Designing an antibody against a bacterial S4 domain protein

How can an antibody cover a surface where hydrophobic side chains lie among lysines and polar groups? This site on a bacterial RNA-binding S4 domain-containing protein poses that problem: nonpolar atoms must be buried without leaving charges or hydrogen-bonding groups unpaired. Every structure and outcome here is predicted rather than measured.

Target: MRLDQFLQKTGIVKRRSLAKEICDRGQVEIGGRSAKAAHEVSPKDILKVKFHDRRCTYTVLGIPQGNVKKEDRVKYAQLTSEERFHEE

Starting antibody Fv: VH: DVQLVESGGGLVQPGGSRKLSCAASGFTVGSYLMHWVRQAPEMGLEWVAYIGPGGGSTYYGDTVKGRFTISRDNPKNTLFLQMTSLRSEDTAMYYCARDDFGGGIPIFALQYWGQGTSVTVSS VL: NIMLTQSPSSLAVSAGERVTMSCKSTQSLLSSDNKYNYLAWYQQKPGQSPKLLIYWASTRASGVPDRFTGSGSGTDFTLTINSVQPEDLAVYYCHQSLKLDTFGGGTKLEIK

Backbone model:
């Protein structure tokens, strides 16, 4: 599964176009390196995602095979760390 | 409390099929990585398969890939291993096990194990 | 595929003695963020299911006595039992979970 699709299906990012955009901006890292939107996500990958107000670390627990129910989203990507920041 | 109880083992002829069950209690099986691990007589542990908590994410050891299918039934809170094209080298005790969390972080280690169910493939 | 080699294959010691055993991996077991070694140790007593002792190379599982110590990083790992008890008679397995799952061949511990 592509990284942008994974981010959207797991609800980490609401829209796939935005998921692609943040990957293209280098806001998603795997292994300390920026990951492209087309990167194939594997189980036990550790994703670091930079948002405007926080950095979140996720551990991939599994790859969805279709649409994901809202209640099941946390079953595919476990939030393991969150660093909040605010400049305003 | 957490319990895992395997069943469905027994004697089977080479080329035959068998479906193992693992009844879980004290937790929701669909919320965890669940594994099958086997041990041939007088031998070490061999990882067989795991299934991701969201379902659909299944992975297999090279020796069983294409012949075994891990699955679960969430309403019944039960894990399964469908075995086909059985060979003598599949003779083993089969354990189900739960991968766990430490402080909300996946540990990727098997904290809870069942007692096992024995499968014997004999010609 | 990641392979694990355990040594020795067996050993015998007297109760109260210190024991070390080795697990070596063909690849680094560090997670991609370098925070965790995905290496675990299990104890299997005769006729019983395996029991988790150590995860993340050095973290004791709940209820495991503090005489059991895991150490190492990357490719080289050690399980140490500081003062062996008669009930520690078992086979000990290491397990990597970084890329799928692999067990080592086991180290059999006997108590004289």
């Amino acid at each position: 599964m592509r990284l942008d699709q994974f981010l959207q299906k797991t609800g980490i990012v609401k829209r796939r176009s935005l998921a692609k955009e943040i990957c293209d901006r280098g806001q998603v890292e795997i292994g300390g390196r920026s990951a492209k939107a087309a990167h194939e996500v594997s189980p036990k990958d550790i994703l670091k995602v930079k948002f405007h107000d926080r950095r979140c670390t996720y551990t991939v627990l599994g790859i969805p095979q279709g649409n994901v129910k809202k209640e099941d989203r946390v079953k595919y990507a476990q939030l393991t760390s969150e660093e909040r920041f605010h400049e305003e | 409390d957490v319990q895992l109880v395997e069943s469905g083992g027994g004697l089977v002829q080479p080329g035959g099929s068998r479906k193992l069950s693992c009844a879980a209690s004290g937790f929701t099986v669909g919320s965890y990585l669940m594994h099958w691990v086997r041990q041939a007589p007088e031998m070490g542990l061999e990882w067989v398969a795991y299934i991701g908590p969201g379902g659909g994410s299944t992975y297999y050891g090279d020796t069983v890939k294409g012949r075994f299918t891990i699955s679960r039934d969430n309403p019944k809170n039960t894990l399964f291993l469908q075995m086909t094209s059985l060979r003598s080298e599949d003779t083993a005790m089969y354990y189900c096990a739960r991968d766990d969390f430490g402080g909300g972080i996946p540990i990727f280690a098997l904290q809870y194990w069942g007692q096992g169910t024995s499968v014997t493939v004999s010609s | 595929n990641i392979m694990l080699t355990q040594s020795p294959s067996s050993l015998a010691v007297s109760a109260g003695e210190r024991v070390t055993m080795s697990c070596k991996s063909t690849q680094s077991l560090l997670s991609s963020d370098n925070k965790y070694n995905y290496l675990a140790w299990y104890q299997q007593k005769p006729g019983q299911s395996p029991k988790l002792l150590i995860y993340w190379a050095s973290t004791r599982a709940s209820g495991v006595p503090d005489r059991f110590t895991g150490s190492g990083s990357g490719t080289d790992f050690t399980l140490t039992i500081n003062s062996v008890q008669p009930e520690d008679l078992a086979v000990y397995y290491c397990h990597q979970s970084l890329k799928l799952d692999t067990f080592g061949g086991g180290t059999k511990l006997e108590i004289k």

Antibody residues are marked HC (heavy chain) or LC (light chain), and unmarked residues belong to the target. Numbering is sequential along each chain. Each trial is compared with the parent, the best design so far.

What does HC S57V do in CDR-H2? It is predicted to weaken binding. Serine rests against target G62 and hydrogen-bonds to the I63 backbone, whereas valine contacts Y76 instead. The new packing probably fails to compensate for the missing hydroxyl.

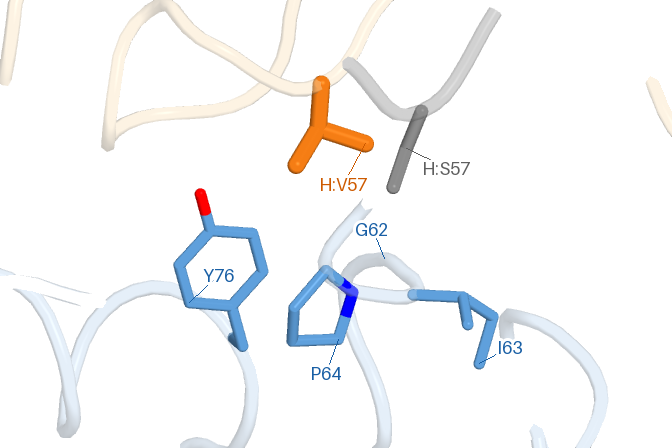
HC S57V near target G62, I63 and Y76, with the old side chain gray, the new one orange and target residues blue. Dashes in these pictures mark polar contacts in a single prediction; some don't hold up in repeat predictions, and the text doesn't count them.

How does LC S32D fare in CDR-L1? It underperforms in silico. Serine only grazes target G31 and I46, while aspartate settles against G31. The pose also shifts, separating HC I105 from T80 and HC P106 from Q78, which may outweigh the local gain.

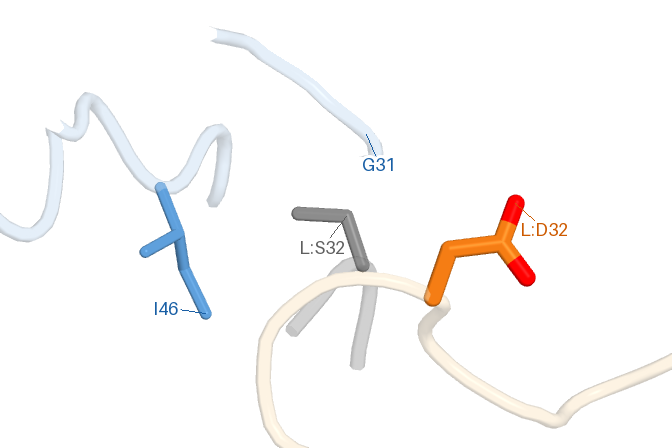
LC S32D with target G31 and I46.

What follows from HC P53L in CDR-H2? Predicted affinity falls sharply. Proline touches both L61 and K75, but leucine keeps only K75. HC F101 also loses Q78, and HC I105 loses T80. The compact, rigid ring may seat the heavy chain in a way leucine cannot.

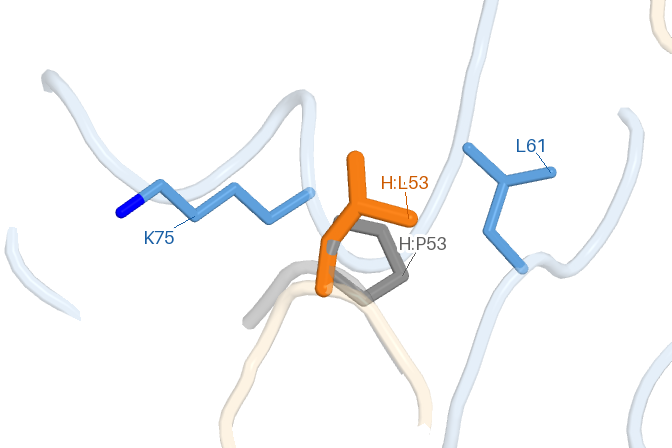
HC P53L with target L61 and K75.

What about HC I105L in CDR-H3? The mutation is predicted to be deleterious. Both isomers lie against T80, so the contacts do not explain the difference.

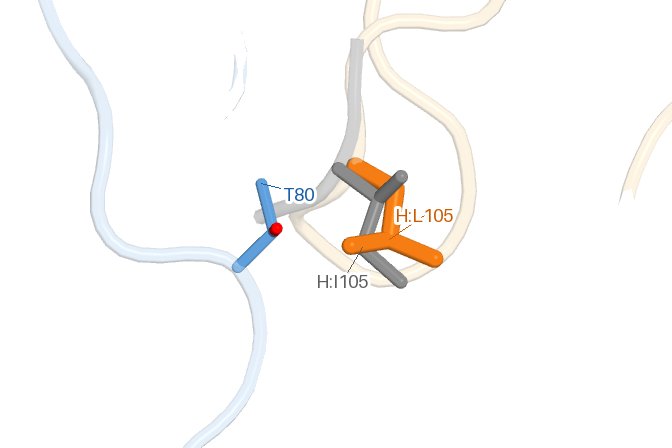
HC I105L with target T80.

How does LC S31D, in CDR-L1, compare with the parent? It outperforms it in silico and is carried forward. Serine scarcely reaches I46, while aspartate packs against it, and nearby LC D33 gains a salt bridge to K48. The longer side chain may help settle the loop on this target strand.

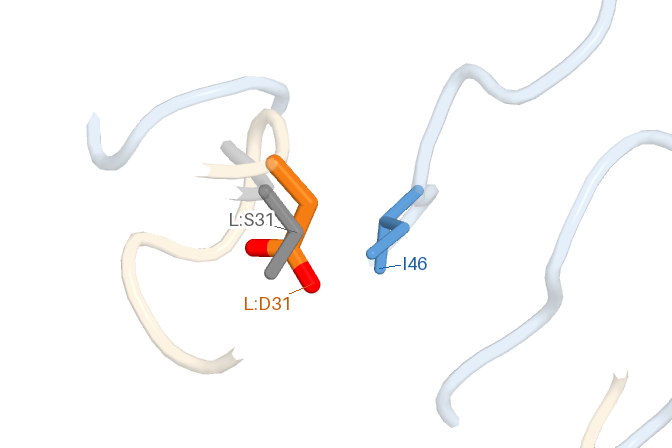
LC S31D with target I46.

What does HC T58A do in CDR-H2? Predicted affinity rises, and the mutation joins the parent. Neither residue has a lasting target contact, so the effect is probably indirect. Neighbouring HC S57 gains contact with Q65 and now hydrogen-bonds to the I63 backbone through its own backbone instead of its side chain. LC S32 meanwhile loses a backbone hydrogen bond to target G31.

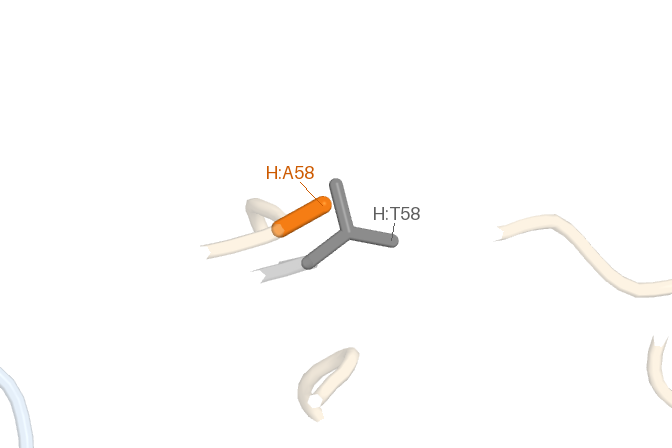
HC T58A, with no target residue near enough to draw.

How does LC D33T fare in CDR-L1? It is predicted to weaken binding greatly. Threonine touches I46 and K48 but cannot keep aspartate's salt bridge to K48. HC S57 reverts to its earlier bonding and HC F101 loses L61. In this parent, these losses apparently outweigh gains that include a salt bridge from LC D101 to K44.

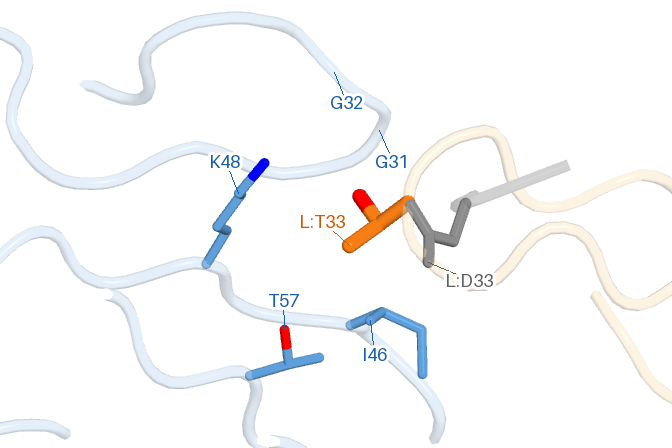
LC D33T with target G31, G32, I46 and K48.

What happens when HC P53L is tried on the current parent? It again underperforms by a wide margin in silico. Leucine keeps K75 and gives up L61, while HC S57 loses its backbone bond to I63 and its contact with Q65. The loss of L61 in both backgrounds suggests that proline's fit matters.

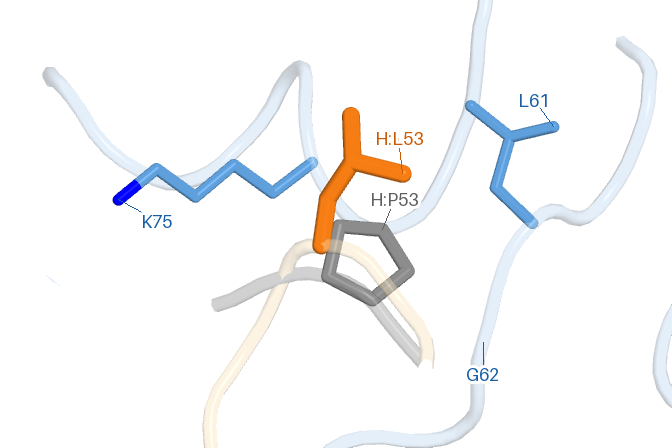
HC P53L with target L61, G62 and K75.

What is the effect of HC F101Y in CDR-H3? Predicted affinity falls. Phenylalanine contacts L61 and Q78, tyrosine retains only Q78, and HC S57 parts from Q65. The added hydroxyl may make the ring a poorer neighbour for nonpolar L61.

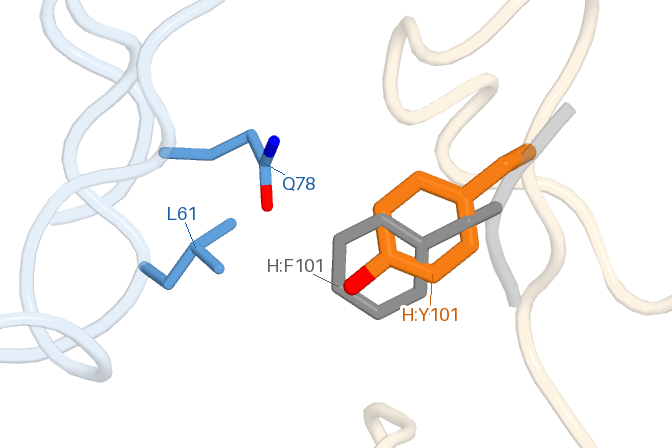
HC F101Y with target L61 and Q78.

What if HC G55P, HC F101Y, LC S32L and LC D33T come together? The combination is predicted to be beneficial and becomes the parent. In CDR-H2, HC P55 keeps glycine's backbone hydrogen bond to Y76, loses the one to Q65, and adds packing against D72 and Y76. LC T33 gives up the salt bridge but contacts I46 and K48 and hydrogen-bonds to the target G32 backbone. HC Y101 only brushes L61 and Q78, and LC L32 trades serine's bond to the I46 backbone for glancing contact with target G31 and G32.

Elsewhere, HC Y59 bonds to the I63 backbone and LC D101 pairs with K44, while HC S57 loses I63 and Q65 and HC P106 loses L61. Two of these mutations underperform alone, so context appears to matter, and this trial cannot credit any single one.

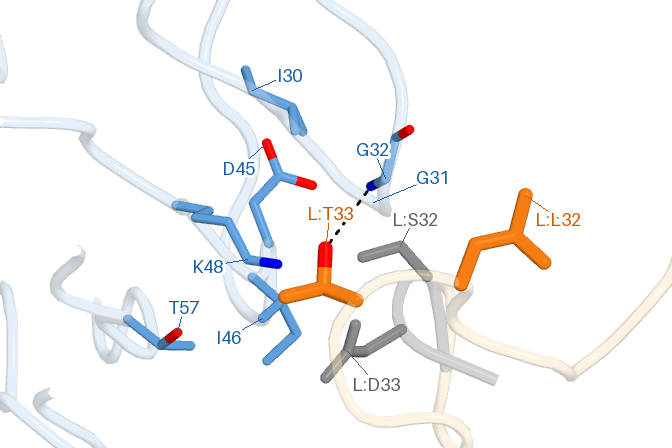
LC D33T and LC S32L with target G31, G32, I46 and K48.

What does the reversal LC T33D do? It is predicted to be deleterious. Aspartate keeps the bond to target G32 and touches K48, but forms no salt bridge, loses I46 and lies close to the negatively charged E29. LC L100 also loses its backbone bond to K44. Aspartate thus seems useful when it pairs with K48 and costly when it sits unpaired beside E29.

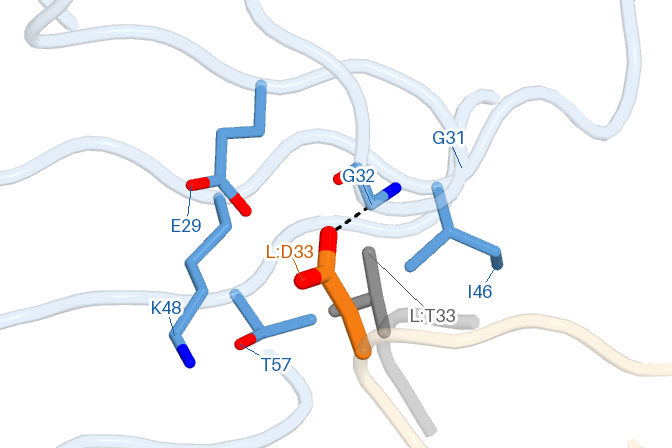
LC T33D with target E29, G32, I46 and K48.

How do HC P53G, HC F108I, LC D31E and LC L32S fare together? Predicted affinity falls steeply. In the parent, HC P53 contacts L61 and K75, HC F108 in CDR-H3 covers K44 and T59, LC D31 meets I46, and LC L32 skims target G31 and G32. The variant cannot be placed reliably on the target, so its contacts are unknown, and no single mutation can be blamed.

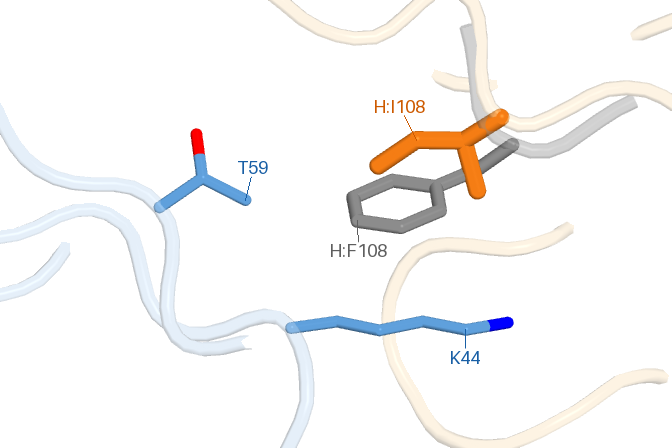
HC F108I laid onto the parent's pose, with target K44 and T59.

What comes of the reversal LC D31S? It underperforms in silico. Contact with I46 becomes marginal again, although HC Y59 gains G62. Since this parent has no LC D33 salt bridge, aspartate's advantage at LC position 31 plausibly comes from its own packing.

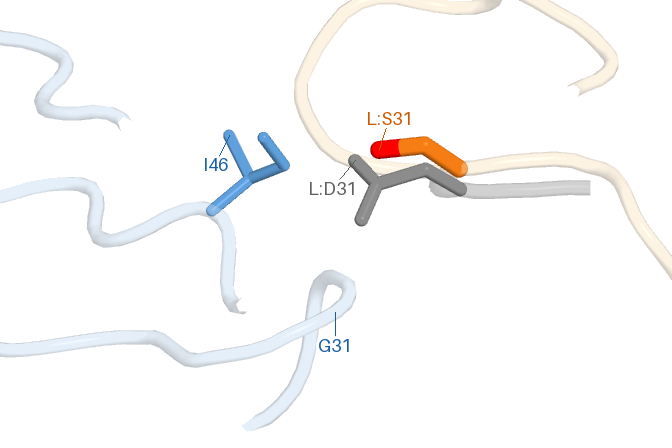
LC D31S with target G31 and I46.

What does LC Y38N do in CDR-L1? It is predicted to be neutral, and the parent stays. Tyrosine only grazes I46, and asparagine makes no lasting contact. HC P53 loses L61 without evident cost, so that contact alone probably does not explain proline's advantage over leucine.

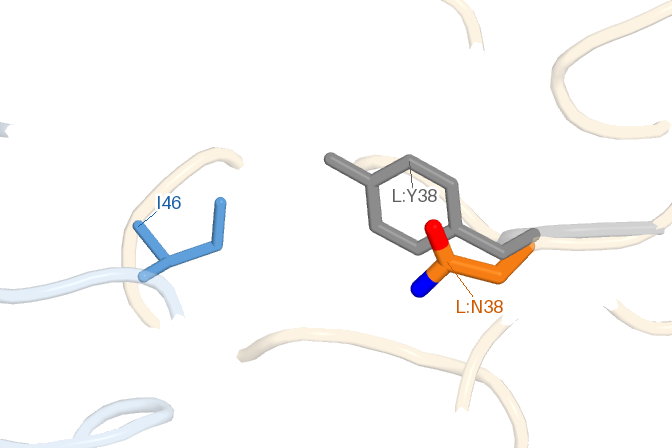
LC Y38N with target I46.

How does HC G30S fare in CDR-H1? Predicted affinity is essentially unchanged, and the mutation is not kept. Neither residue steadily engages the target, and a new contact between HC Y59 and G62 brings no evident benefit.

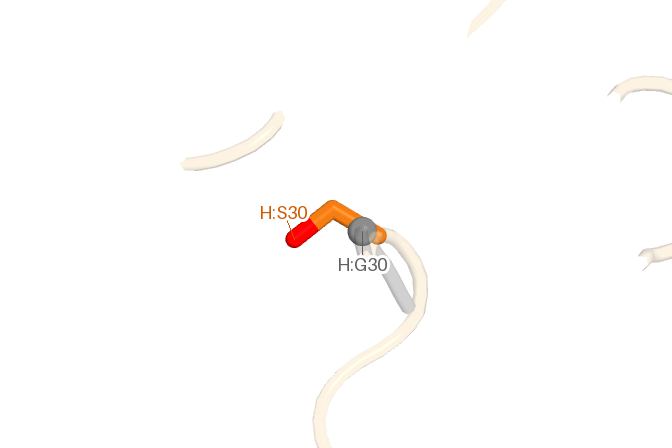
HC G30S, with no target residue near enough to draw.

The best design overall carries HC G55P, HC T58A, HC F101Y, LC S31D, LC S32L and LC D33T. It far outperforms the starting antibody in silico, and its interface is predicted with confidence.

Final design: VH: DVQLVESGGGLVQPGGSRKLSCAASGFTVGSYLMHWVRQAPEMGLEWVAYIGPGPGSAYYGDTVKGRFTISRDNPKNTLFLQMTSLRSEDTAMYYCARDDYGGGIPIFALQYWGQGTSVTVSS VL: NIMLTQSPSSLAVSAGERVTMSCKSTQSLLDLTNKYNYLAWYQQKPGQSPKLLIYWASTRASGVPDRFTGSGSGTDFTLTINSVQPEDLAVYYCHQSLKLDTFGGGTKLEIK

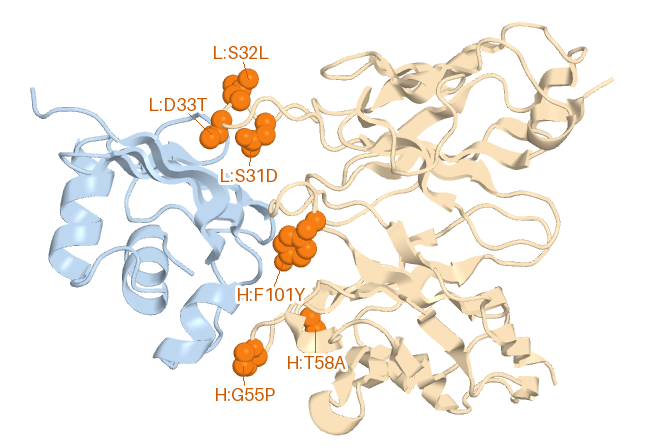
The final complex, with the target pale blue, the antibody pale orange and side chains that differ from the start as orange spheres.

What does this target want from a binder? In CDR-H2, the predictions favor compact residues: HC P53 against L61 and K75, alanine at HC position 58 and, as part of a combination, HC P55 against D72 and Y76. HC Y59 adds a hydrogen bond to the I63 backbone. Nonpolar HC I105, HC P106 and HC F108 cover the strands around T80, Q78 and T59. Target K44 is held by the rings of HC Y50 and HC F108, the backbones of LC S97 and LC L100, and the charge of LC D101, though no trial isolates these residues.

In CDR-L1, the predictions favor aspartate at LC position 31 against I46 and, in the final context, neutral threonine at LC position 33. They disfavor leucine at HC positions 53 and 105, valine at HC position 57, aspartate at LC position 32, and an unpaired acid near target E29.